Designing a small helical binder for catalase peroxidase

Catalase peroxidase is an enzyme that breaks down hydrogen peroxide, and our target may be a single domain of it. The site is a largely helical surface, mixing nonpolar and polar side chains and bordered by loops. Every structure and outcome here is computed by a model, not measured in a laboratory.

The target sequence: MESFAVLEPAADGFRNYLKTRFSVSAEDLLVDRAQLLTLTAPEMTVLIGGMRVLGANVGGSQHGVFTERPETLTNDFFVNLLDIGTEWKPVSEADGVYEGRDRATGEVKWTGTRVDLIFGSNSQLRAIAEVYACEDSQQKFLHDFVAAWNKVMNLDRFDLA

The starting binder, with 94 residues in four helices: QKEYKELKKMNKKLTSNLPSMSDEEISEEAIEIIIKWFEYNPSKVLFLFIFFLSDVDDDDDDDDDDDDDDDAIIDFAIFFYRLRRRFRRRRRRR

Computed backbone of the complex, before any changes:
């Protein structure tokens, strides 16, 4: 099982994680998808974080739903992903599933996928996530989510090839 | 079409009123716009959710006949119907 030190306070956790994976880079896939929709990285980030806290998941999964108030649009995804009181560790080597545990109690609070955790591990995406995780960033998040949603919904088609 | 023009009006009104709204008001109005877009063009909304949020990482060696994408479409559609029902209950108390 791979150590996932990406969300610890230590400075170097991300380098070792990326070197040990022989897998397709999840952040490259997301950036490519965002570019197909003409989205910037901040626009992609708020859309993903917002859709996750609404509780939309496949198979009833709770992966990436980093909130205790699902179906309310908040910046909780970023706040809880980056909370230094939460320790992220992989659950299954092969499946890319991670647990977020309270450091003080050891209690599992969250589960997430590799896609969810890149907002903590990728240097560019983490910088964006940190902006939206700030204590006073809820209104900025809501404003930016609405703008990104409007941008996507007003695209003529998604079939740009 | 009339529904599309109404959605654009709602989007514009929300965007221009954001500075004067509470966070809870913005959240509720944004959720209503999401639900209305799903009613207007469910394929587009479902595509967005599946495109970014579908767990496609379970495609292994024998994944060419895998129906997981269809299951994701159904799961997200069920999610939106539940979201709409719960949201309308919350709004009716007002």
């Amino acid at each position: 099982m791979e150590s996932f030190a990406v969300l610890e306070p230590a400075a170097d956790g991300f380098r070792n994680y990326l070197k040990t994976r022989f897998s397709v880079s999840a952040e490259d896939l997301l950036v490519d998808r965002a570019q197909l929709l003409t989205l910037t990285a901040p626009e992609m980030t708020v859309l993903i974080g917002g859709m996750r806290v609404l509780g939309a998941n496949v198979g009833g999964s709770q992966h990436g739903v980093f909130t205790e108030r699902p179906e309310t649009l908040t910046n909780d995804f970023f706040v809880n992903l980056l909370d230094i009181g939460t320790e992220w560790k992989p659950v299954s080597e092969a499946d890319g599933v991670y647990e977020g545990r309270d450091r003080a109690t050891g209690e599992v609070k969250w589960t997430g996928t590799r896609v969810d955790l890149i907002f903590g591990s990728n240097s560019q995406l983490r910088a964006i996530a940190e902006v939206y995780a700030c204590e006073d960033s809820q209104q900025k998040f809501l404003h930016d989510f609405v703008a990104a949603w409007n941008k996507v919904m007003n695209l003529d088609r998604f079939d740009l090839a | 079409q009339k529904e599309y023009k109404e959605l654009k009006k709602m989007n514009k009104k929300l965007t221009s009123n954001l500075p004067s709204m509470s966070d809870e008001e913005i959240s509720e109005e944004a959720i209503e716009i999401i639900i209305k877009w799903f009613e207007y063009n469910p394929s587009k909304v479902l595509f967005l959710f599946i495109f970014f949020l579908s767990d496609v990482d379970d495609d292994d060696d024998d994944d060419d006949d895998d129906d997981d994408d269809d299951d994701a479409i159904i799961d997200f559609a069920i999610f939106f119907y539940r979201l709409r029902r719960r949201f309308r209950r919350r709004r009716r108390r007002r």

Each step makes substitutions in the binder and is compared with the working design, the best one so far.

We begin in the first helix, where binder L18 rests against target H143 and hydrogen-bonds through its backbone to Q139. Is the L18M variant predicted to be the better binder?

Prediction: Yes, it is better, and it becomes the working design. Methionine keeps target H143 and adds V146, although the backbone bond drops out. Its longer, flexible side chain probably fits this surface more closely.

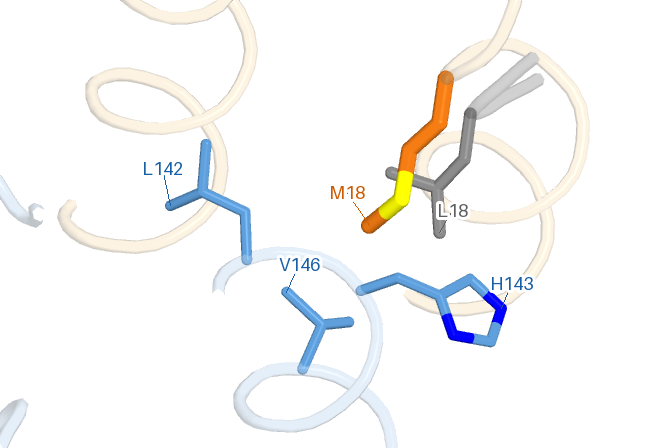
L18M near target L142, H143 and V146, with the old side chain gray, the new one orange and target residues blue. In every panel, a dashed line is a polar contact in that particular model; the discussion ignores those that don't recur across predictions.

Binder K8, in the first helix, only grazes target N154, and binder N41, in a loop, has no lasting contact. Is the effect of K8P/N41Q on affinity positive, negative or null?

Prediction: Strongly negative. The model cannot place the variant reliably. Proline may disrupt the helix, but neither substitution is tested alone.

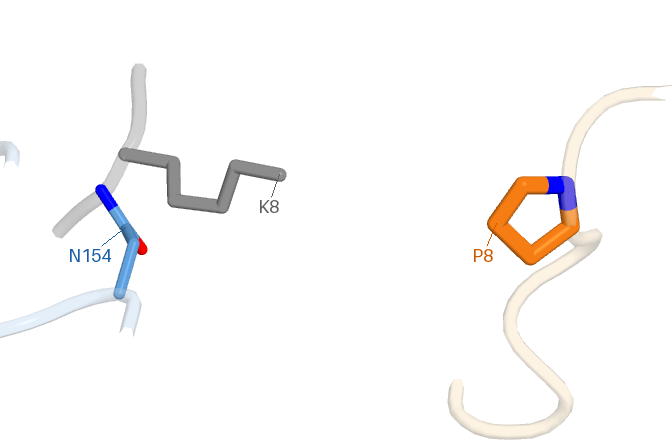
K8P near target N154, overlaid on the working design's pose.

In the fourth helix, binder F79 lies over target L54, G55 and A56. Does F79E make the association less stable?

Prediction: No, stability is about the same, and we keep F79. Glutamate touches target A56, N57 and G60 and hydrogen-bonds to the G60 backbone, while binder D75 loses its bond to target G59. Polar contacts with this loop may make up for the missing ring.

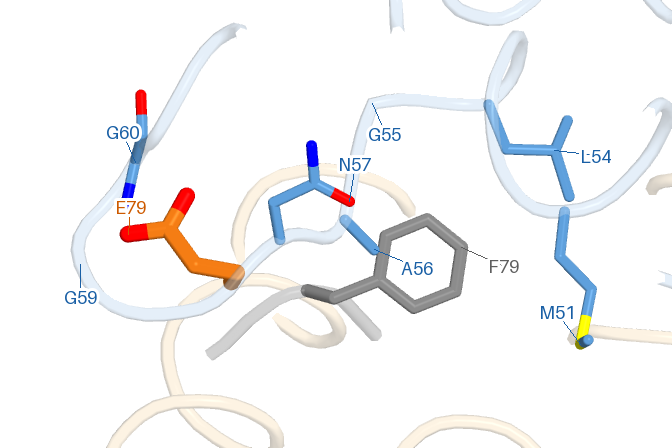
F79E beside target L54, G55, A56, N57 and G60.

In the same helix, binder D75 touches target V58 and bonds to the G59 backbone, while binder F80 has no regular contact. Can you tell whether D75E/F80L damages the interface?

Prediction: Yes, binding likely suffers badly. E75 keeps the bond but loses target V58, and L80 stays off the interface. The contacts hardly explain so large a drop.

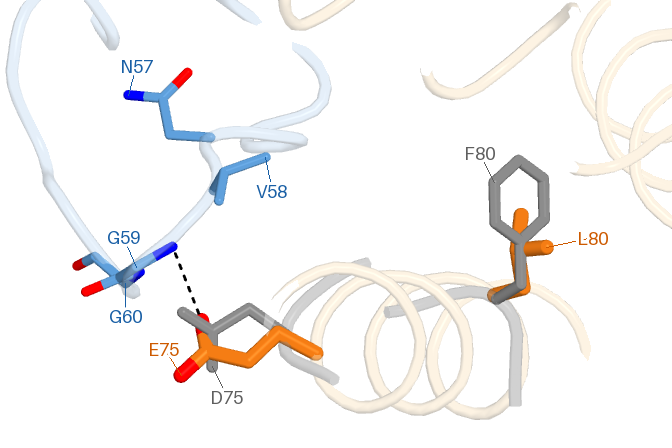
D75E/F80L near target N57, V58, G59 and G60, with the old binder overlaid on the new pose.

Binder S27, in the second helix, sits against target L73 and hydrogen-bonds to its backbone. Is S27D expected to increase affinity?

Prediction: No, a decrease is expected. Aspartate retains both interactions and adds target T72, so lost contacts are not the explanation. A charge may be costly to bury against this loop.

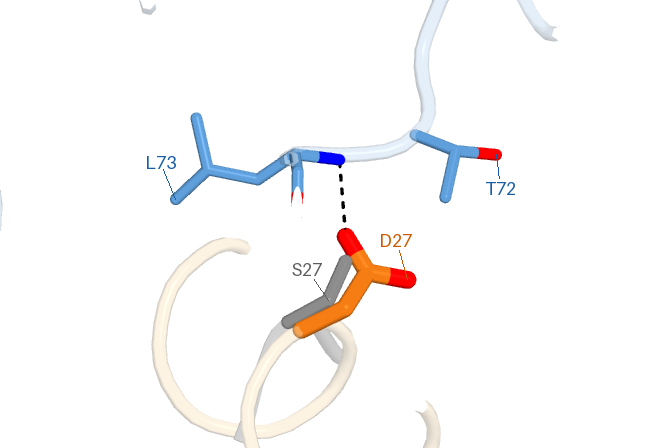
S27D beside target T72 and L73.

Back in the first helix, binder L14 leans on target V146. Is the L14R variant predicted to bind better?

Prediction: No, far worse. No dependable arrangement of the complex emerges. A long, charged arginine is probably a poor partner for the nonpolar valine.

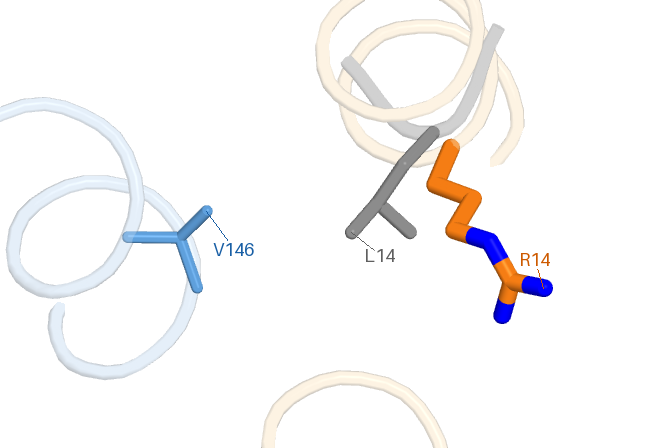
L14R beside target V146.

Binder D57, in a loop, forms a salt bridge with target R114. Binder L83, in the fourth helix, has no persistent contact in the working design. Does D57Y/L83T have a positive, negative or null effect on affinity?

Prediction: Negative. Neither new residue holds on to the target. Losing the charge pair is a plausible cause, though we cannot separate it from L83T.

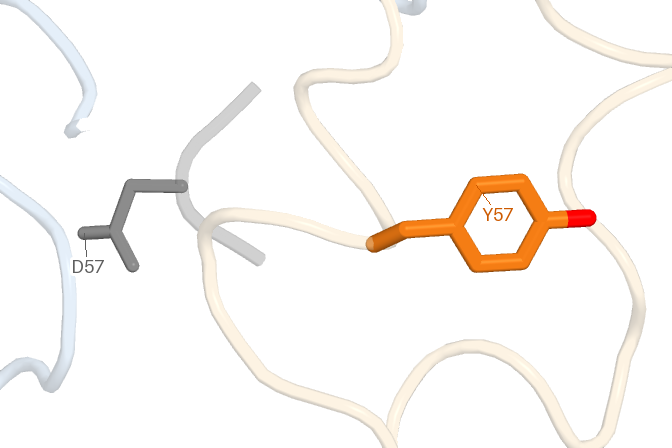
D57Y, with the old binder overlaid on the new pose and no target residue near enough to draw.

Binder N11, in the first helix, touches and hydrogen-bonds to target N150. Binder I26, in the second, meets target L142. Does N11Q/I26W destabilize the association?

Prediction: Yes, it becomes much less stable. Q11 keeps the bond and reaches target V146, and W26 touches target L142 and H143. But the binder shifts, and its Y4 loses a hydrogen bond to target N154. The larger side chains may push the helices out of place.

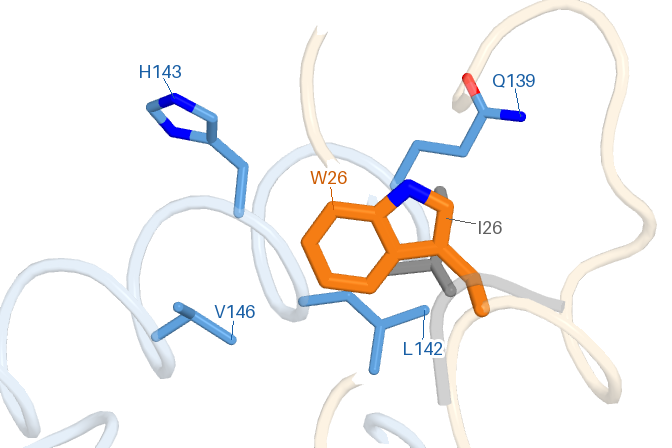
I26W among target Q139, L142, H143 and V146.

In the third helix, binder F51 touches target Y17, R33 and L37, with a backbone hydrogen bond to R33. Binder D68, in the fourth, has no stable contact. Would you say F51Q/D68I harms the interface?

Prediction: No, it likely benefits binding, and both substitutions join the working design. Q51 keeps only the backbone bond, and I68 stays clear of the target, so contacts do not explain the gain. Glutamine may suit a partly exposed position, or removing a charge from an aspartate-rich stretch may steady the binder. Neither can take the credit alone.

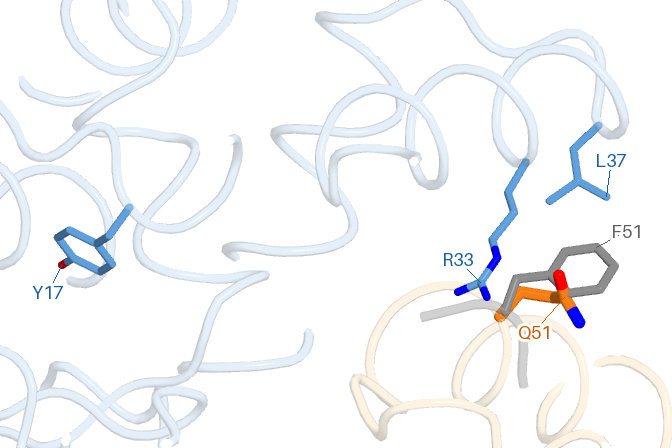
F51Q near target Y17, R33 and L37.

Binder W37, in the second helix, lies against target W149 and M153. Should we expect W37E to raise affinity?

Prediction: No, a large decrease is expected. The model finds no convincing way to seat the binder. Glutamate probably cannot replace a broad ring against these nonpolar side chains.

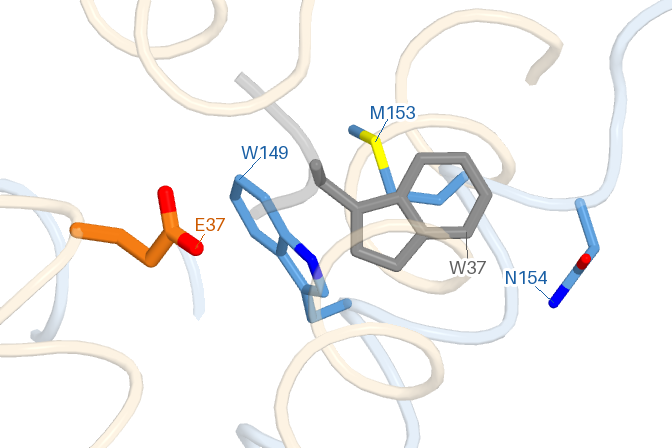
W37E near target W149, M153 and N154, overlaid on the working design's pose.

In that same helix, binder I31 contacts target L54. Is I31Q predicted to make a better binder?

Prediction: No, a far worse one. Glutamine still touches target L54 and adds L73, while binder L53 and F76 lose target A56. A polar amide probably sits poorly between leucines, even though it reaches them.

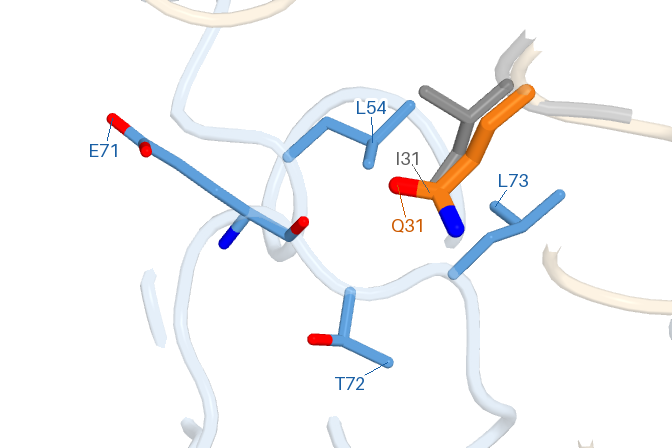
I31Q near target L54, E71, T72 and L73.

Binder V45, in the third helix, nestles against target W149 and M153. Is the effect of V45Y on affinity positive, negative or null?

Prediction: Strongly negative. Tyrosine keeps both partners, but binder L48 and F49 lose target W149, and F49 also loses target M51. The larger ring seems to crowd out its neighbors.

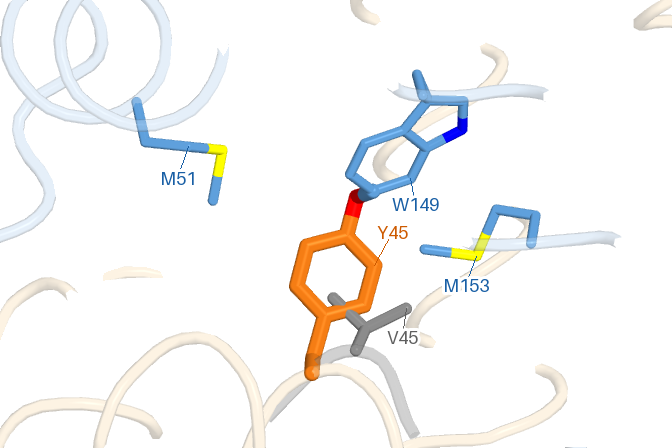
V45Y beside target M51, W149 and M153.

Binder I34, in the second helix, meets target F145 and W149. Binder F49, in the third, meets target M51, A56 and W149. Does I34Y/F49I make the complex less stable?

Prediction: Yes, much less stable. Y34 trades target F145 for L54, and I49 merely brushes target M51. Adding a ring at one position apparently fails to compensate for removing one at the other.

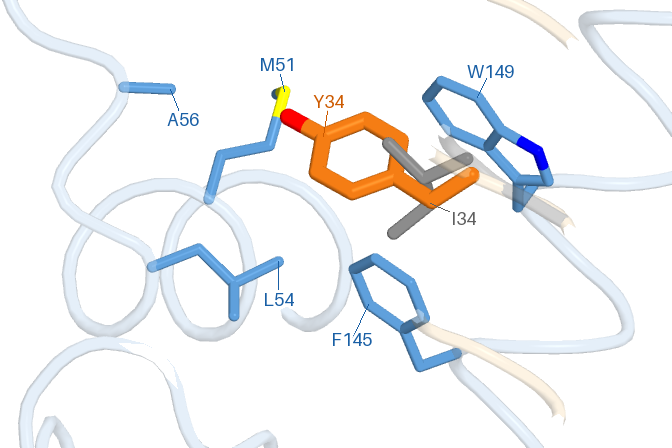
I34Y among target M51, L54, A56, F145 and W149.

Consider binder I34 again, against target F145 and W149, along with third-helix F52, which fills a pocket of target L30, R33, A34, L37, L39, M44, I48 and M51. Does I34K/F52N damage the interface?

Prediction: Yes, binding likely suffers severely. The binder's placement becomes uncertain. Both substitutions put polar groups into largely nonpolar surroundings, and either could be responsible.

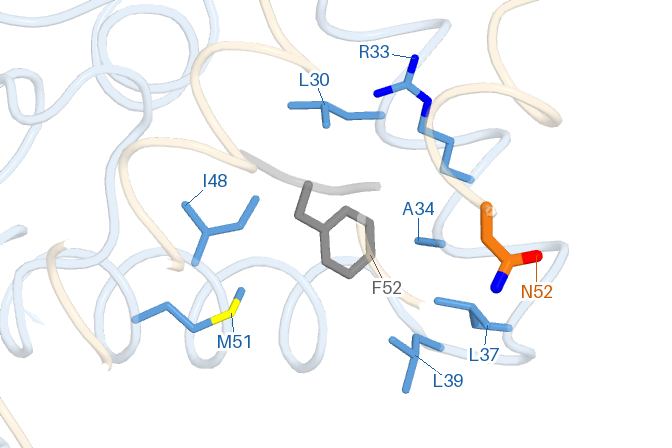
F52N among target L30, R33, A34, L37, L39, I48 and M51, overlaid on the working design's pose.

Binder F49 covers target M51, A56 and W149, and binder D75 bonds to the target G59 backbone. Is F49R/D75E expected to increase affinity?

Prediction: No, a steep decrease is expected. E75 keeps its bond, but R49 finds no lasting partner and the binder moves. Losing the ring is a likely cause, although D75E appears in both this variant and an earlier poor one, and may contribute.

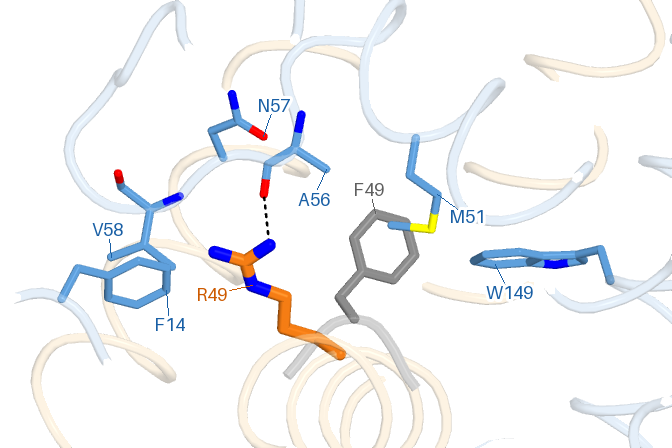
F49R near target M51, A56, N57, V58 and W149.

The best design overall carries L18M/F51Q/D68I. It is predicted to bind far better than the start, with a confidently modelled interface.

Its sequence: QKEYKELKKMNKKLTSNMPSMSDEEISEEAIEIIIKWFEYNPSKVLFLFIQFLSDVDDDDDDDDDDDIDDDAIIDFAIFFYRLRRRFRRRRRRR

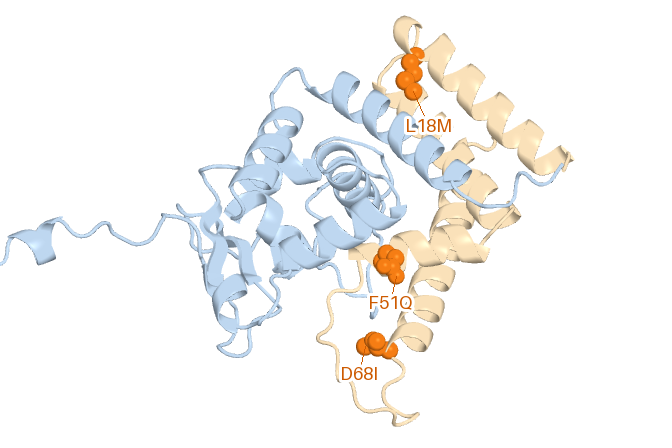
The final complex, with the target pale blue, the binder pale orange and side chains that differ from the start as orange spheres.

So what does this target want? The predictions favor a closely fitted nonpolar center: binder W37 and a compact V45 against target W149 and M153, and binder L14 and I31 against target V146 and L54. They prefer methionine to leucine at binder position 18. They also favor keeping binder I34, F49 and the pocket-filling F52, though these are only changed in pairs.

Around that center, the predictions favor a small, neutral hydrogen-bonding residue at binder position 27 and, more tentatively, keeping binder N11, I26, D57 and D75. Binder position 79 accepts a ring or glutamate, and Q51 with I68 is favored as a pair. They argue against charged or polar groups on the nonpolar patches, extra bulk where the fit is already snug, and probably proline within a helix.